# Side-chain replacements in a nanobody against O-acetyl-ADP-ribose deacetylase

The target, O-acetyl-ADP-ribose deacetylase (regulator of RNase III): MVDVTVTPEPVTELPDNTIFVFGSNKAGFHGGGAARYAHQHFGAEWGVGDGATGRCYAIDTMSGWEEMRAAVERFLAYAAEHPDLTFWVSRLGTGIAGYPVTEVASLFTHHGDNVVLPASFQTH

The starting nanobody: EVQLVESGGGQVETGGSLRLSCQASGSTSRILLMAWFRQRPGKEREFVATIYLTIPLTTYGSSVKGRFTISRDNAKSTVYLQMNSLKPEDTAVYYCYAETRDGESWGQGTQVTVSS

Here is the predicted structure of the unmutated complex.
Amino acid sequence: MVDVTVTPEPVTELPDNTIFVFGSNKAGFHGGGAARYAHQHFGAEWGVGDGATGRCYAIDTMSGWEEMRAAVERFLAYAAEHPDLTFWVSRLGTGIAGYPVTEVASLFTHHGDNVVLPASFQTH
Amino acid sequence: EVQLVESGGGQVETGGSLRLSCQASGSTSRILLMAWFRQRPGKEREFVATIYLTIPLTTYGSSVKGRFTISRDNAKSTVYLQMNSLKPEDTAVYYCYAETRDGESWGQGTQVTVSS
């Protein structure tokens, strides 16, 4: 039984049928932060800055808030179309991109059961 | 490794302009993108602008779009942030950021203060 109620920090392994959701940039240059780890270990493709890539999903956090909000909306729609997969959302947007945790967490208020959030994004 | 030094900060009145510079040194041919971030008093760091060095692409934070312009001088390994129509809420420490295939570098920051 998988009893994962929050995304581990850090994520170093992915269980079967699990997708790592990480903060990216528009060009898909995965040289730093979680993107570098995703590229090195989870098959995230260089040059893919938005959408499904390897065992990951990239969300562009480096093009401004409105672009990030739209990217998260696309992600949530994608996750809803893939109920057989589990999506582990990292603390995207709060590291290099620097957005406040509470603001980023607010983008994930409505999500399906297959989307797992990090502890810091849990609102109570 | 890449080292970054910001300059050009200072005090300016509302509506004024400043230009920040970020000089890169070291392994500068390996830089993929450079960016500006800022940290306002009592706030977390926030994204300001990105310039991609291998493709003709720039991106901006919504609060600065239309007022700030990021640019580069390839010959000097320098990135600039032209800040126009400055407002008191632009008061912050501005940080330069660079990313290579193998990691990231930050400058130590330069203070911009916009007075009423």

The site is mostly loops, with exposed backbone at target G31 to G33, aromatic F29 and W46, positively charged K26, and hydrophobic M62 and I96. The nanobody meets it with both CDR and framework residues, numbered here sequentially rather than by an antibody scheme. All structures and binding outcomes below are computed, not measured.

Each mutant is made from and compared with the reference, the best design so far.

## P56G

P56G ranks far worse than the starting design. Binder P56 has no persistent target contact, yet the mutant cannot be placed reliably. The contacts do not explain this; flexible glycine may loosen CDR2.

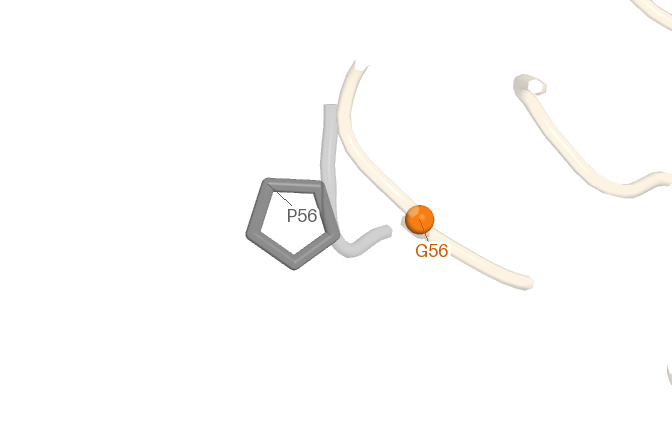
P56G, with no target residue near enough to draw; close-ups show old side chains gray, new ones orange and target residues blue. Each close-up shows one of several predicted models, with close polar atoms joined by dashes; some don't hold up in repeat predictions, and the text doesn't count them.

## T59S/Y97I

With T59S/Y97I, predicted affinity falls sharply. Binder T59 normally hydrogen-bonds to the target's M62 backbone and touches its S63, while binder Y97 rests on target I96. Both replacements remove bulk, and either could explain why the pose becomes uncertain.

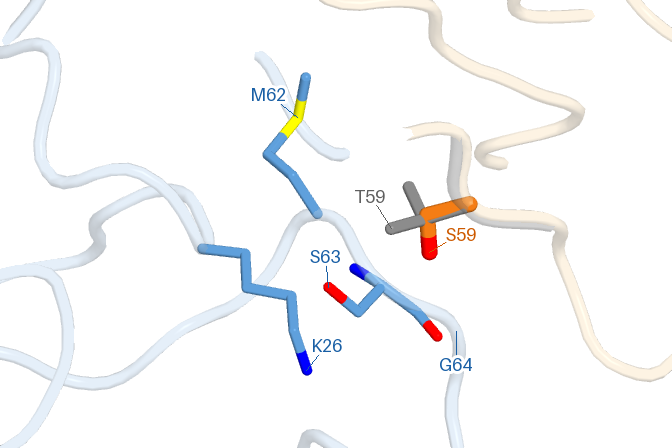
T59S, overlaid on the reference pose, beside target K26, M62 and S63.

## L57Y/D102E

L57Y/D102E underperforms badly in silico. In the reference, binder L57 lies against target K26, and the binder's D102 backbone bonds to target R36. Both side chains grow, but without a dependable pose neither can be singled out.

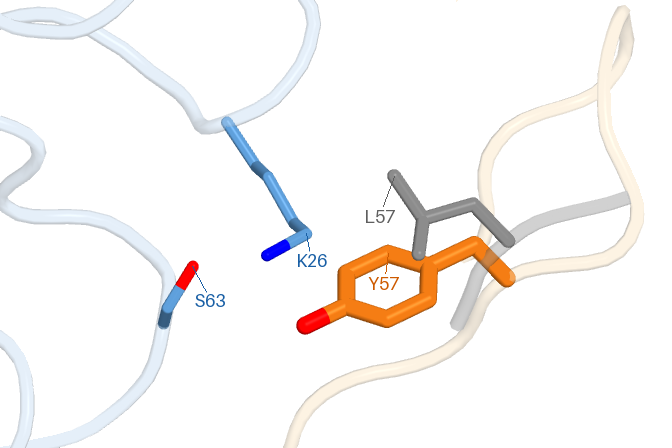
L57Y beside target K26 and S63.

## L32G/E104D

The modelled interface deteriorates severely with L32G/E104D, leaving no clear binding mode. Glycine removes the side chain covering target F29 and W46, and aspartate may be too short to keep glutamate's bond to the target's G33 backbone.

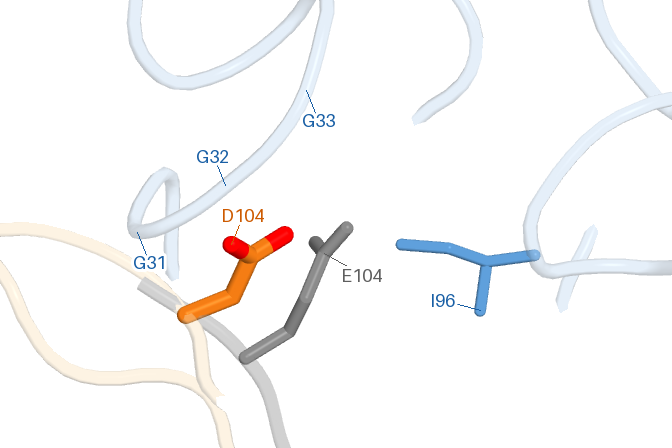
E104D near target G31, G32, G33 and I96.

## L32G

L32G alone also ranks far worse, again without a reliable pose. This replacement is therefore enough to damage the starting design, plausibly through lost packing against target F29 and W46.

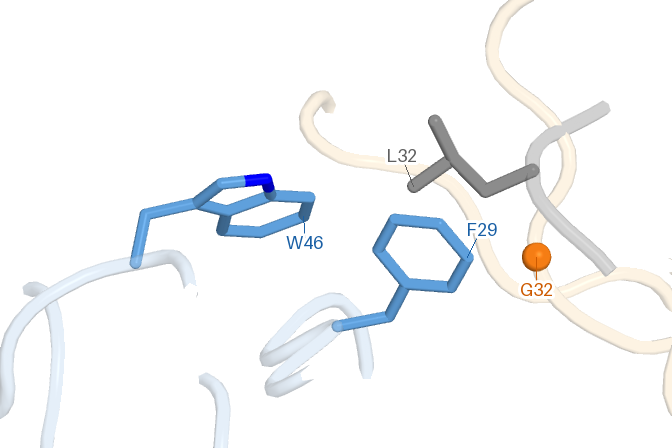
L32G facing target F29 and W46.

## T28I/R30K

T28I/R30K leaves predicted affinity essentially unchanged. Neither CDR1 position engages the target steadily before or after, and the starting design remains the reference.

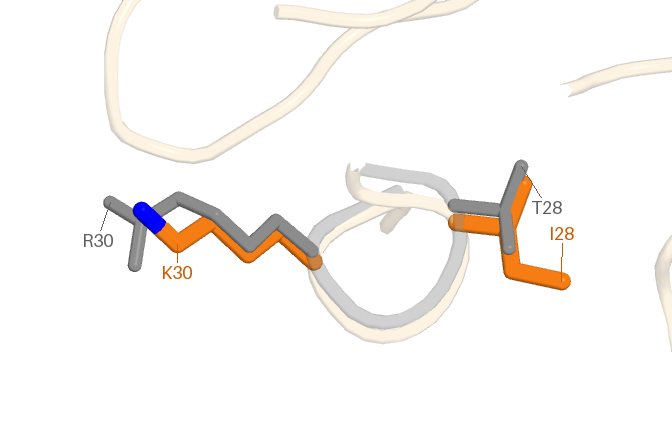
T28I/R30K, with no target residue near enough to draw.

## L32G/L57S

L32G/L57S ranks better and becomes the reference. Binder G32 only grazes target F29, while binder S57 keeps leucine's contact with target K26 and adds a hydrogen bond to it. Binder Y52 and I55 gain packing against that lysine, and binder T54 takes over from Y52 on target F29. Binder F37 loses target A97, and binder R45 loses its bond to the target's G95 backbone.

Since L32G alone ranks far worse, L57S makes the difference in this background, perhaps by letting CDR2 settle around the lysine. Whether the glycine itself helps is untested.

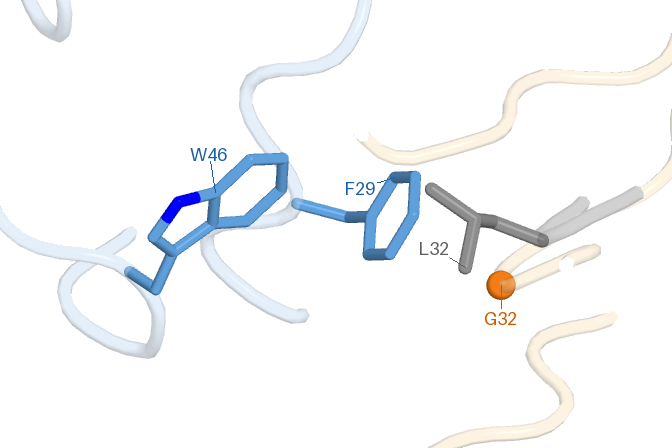
L32G with target F29 and W46.

## G32R/Y52L

Predicted affinity drops steeply with G32R/Y52L, and the pose is unresolved. Binder Y52 lies across target N25, K26 and A27 and bonds to the K26 backbone, which a leucine side chain cannot do. Arginine may also crowd target F29.

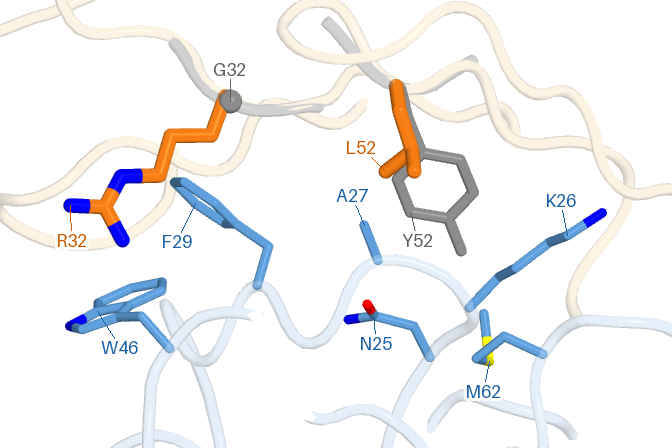
G32R/Y52L, overlaid on the reference pose, near target N25, K26, A27 and F29.

## Y97Q/G103D

Y97Q/G103D ranks far worse. Binder Y97 only brushes target I96 in this reference, as binder G103 does target G31 and R36, so lost contacts hardly explain the uncertain placement. CDR3 may need the ring's bulk or glycine's backbone freedom.

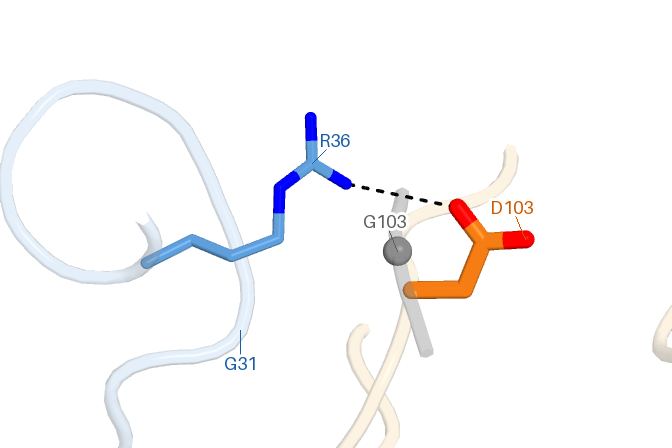
G103D beside target G31 and R36.

## R101P

R101P underperforms heavily in silico, with no convincing pose. Binder R101 lies against target F29 and W46. Proline lacks that reach and constrains the backbone, and either effect could be responsible.

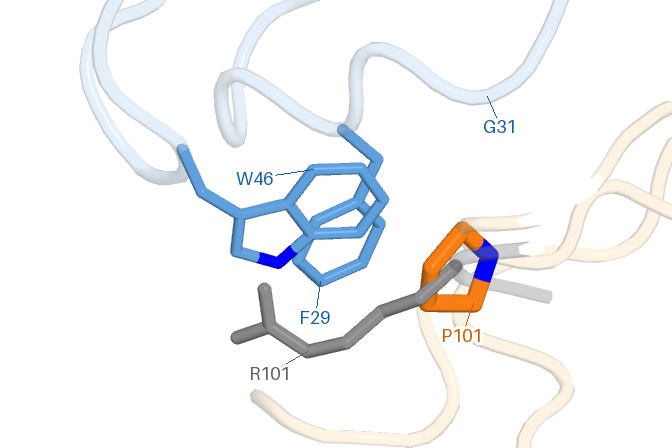
R101P near target F29, G31 and W46.

## G32W/S57D

With G32W/S57D, the modelled interface deteriorates greatly, and no orientation is trustworthy. Aspartate could in principle replace serine's bond to target K26, so suspicion falls on the bulky tryptophan beside target F29, though neither is tested alone.

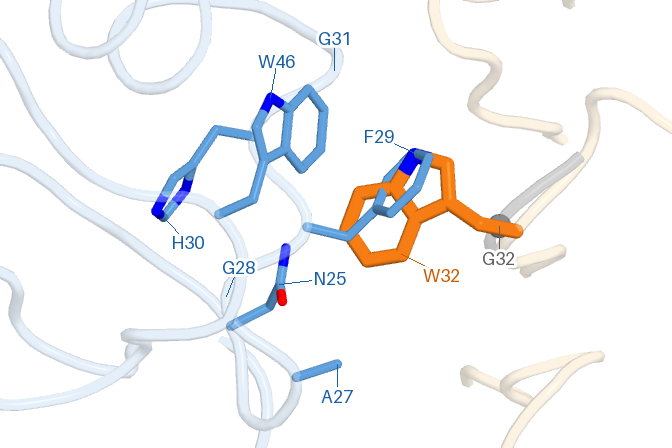
G32W, overlaid on the reference pose, near target N25, F29, H30 and W46.

## T59L/D102A

T59L/D102A ranks far worse and cannot be positioned with confidence. Leucine lacks the hydroxyl with which binder T59, beside target K26 and S63, bonds to the target's M62 backbone. Binder D102 bonds to target R36 through its backbone, which alanine retains, although the lost charge may matter.

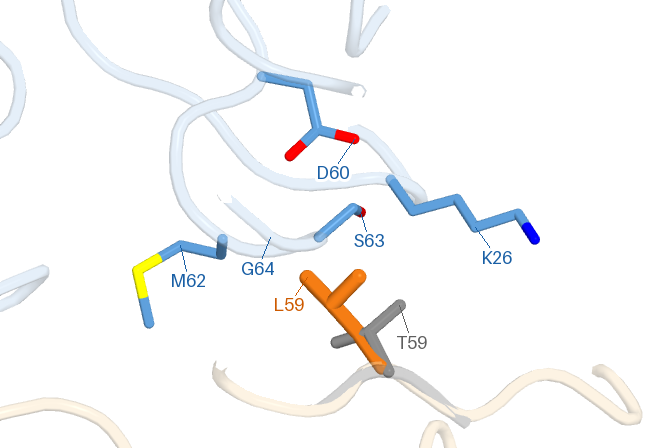
T59L, overlaid on the reference pose, beside target K26, M62 and S63.

## T54V/S57E

Predicted affinity rises with T54V/S57E, and both replacements carry forward. Binder V54 stays on target F29. Binder E57 lies against target K26 without serine's hydrogen bond, and binder I55 loses that lysine. Valine may suit the aromatic ring better, and glutamate may complement the positive charge, but their contributions cannot be separated.

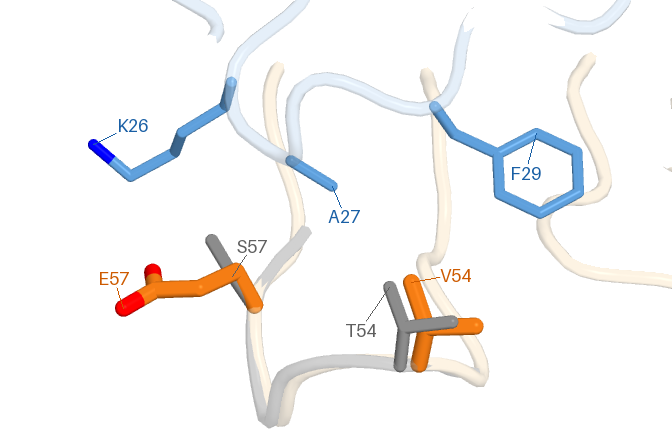
T54V/S57E beside target K26, A27 and F29.

## Y97I/E99V

Y97I/E99V underperforms the new reference by a wide margin in silico, leaving the pose undefined. Binder Y97 normally contacts target I96, while binder E99 touches target F29 and G31 and bonds to the target's G31 and G32 backbone. Either β-branched replacement may fit poorly.

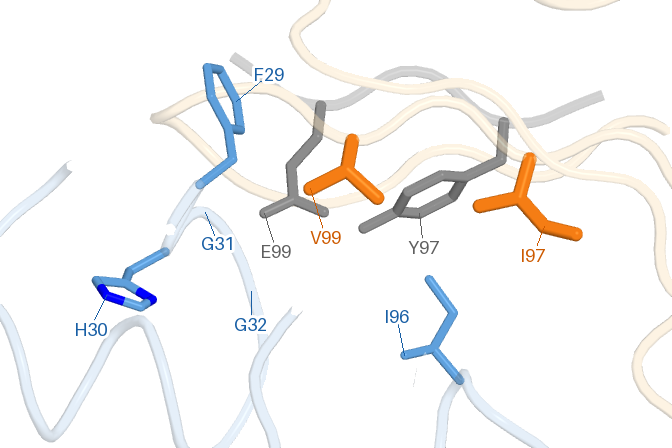
Y97I/E99V near target F29, G31, G32 and I96.

## E99L

The modelled interface improves with E99L, which joins the reference. Leucine gives up the hydrogen bonds to target G31 and G32 but still rests against target F29 and G31. Those bonds may not have repaid the cost of partly burying a charge.

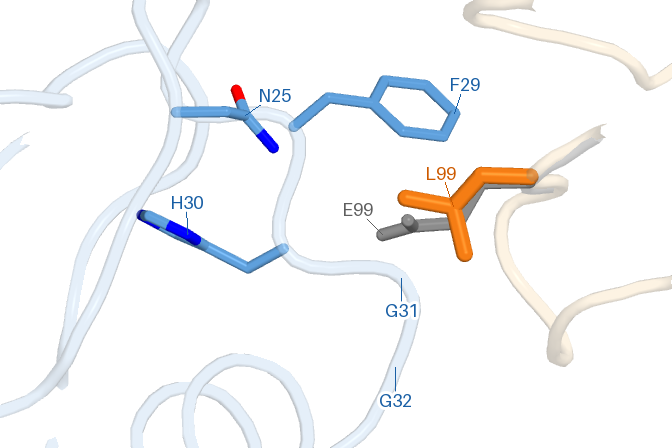
E99L near target F29, G31 and G32.

## Y52F/E57K

Y52F/E57K ranks far worse. Binder F52 still covers target N25, K26 and A27 but loses the bond to the K26 backbone. Binder K57 scarcely reaches that lysine, and a new contact between binder L33 and target N25 does not compensate. The missing hydroxyl, charge repulsion or both could be responsible.

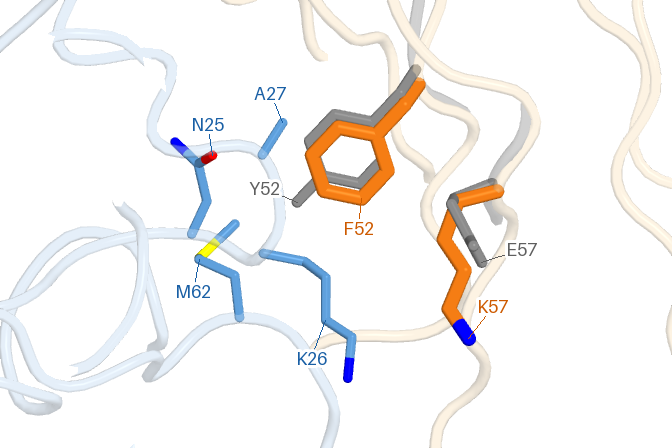
Y52F/E57K beside target N25, K26, A27 and M62.

## L32G/T54V/L57E/E99L

The best design overall carries these four replacements: EVQLVESGGGQVETGGSLRLSCQASGSTSRIGLMAWFRQRPGKEREFVATIYLVIPETTYGSSVKGRFTISRDNAKSTVYLQMNSLKPEDTAVYYCYALTRDGESWGQGTQVTVSS

It ranks far better than the start, and its interface is predicted with moderate confidence.

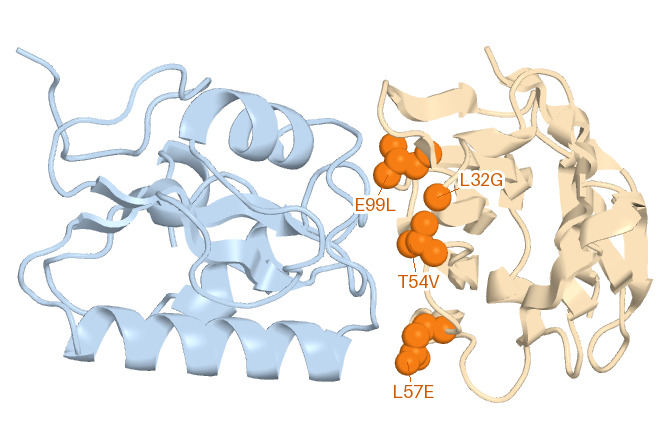
The final complex, target pale blue and binder pale orange, with side chains that differ from the start as orange spheres.

## What this target wants

Around target K26, the predictions favor tyrosine at binder position 52, offering both a ring and a hydroxyl, and serine or glutamate at 57. Around target F29 they favor moderate hydrophobic side chains, binder L99 and possibly V54, with the long binder R101 extending to target W46.

Binder aromatics F37, F47, Y97 and W106 cover the target's M62, I96 and A97 patch, although only Y97 is varied here. Binder F47, T59, S62 and G103 hydrogen-bond to the target backbone, and the binder's D102 backbone engages target R36.

In the binder, the predictions disfavor glycine at 56 and proline at 101, and support glycine at 32 only alongside a change at 57. On the weaker evidence of paired replacements, they also argue against arginine or tryptophan at 32, lysine at 57, and replacing Y52, T59, Y97, D102 or G103.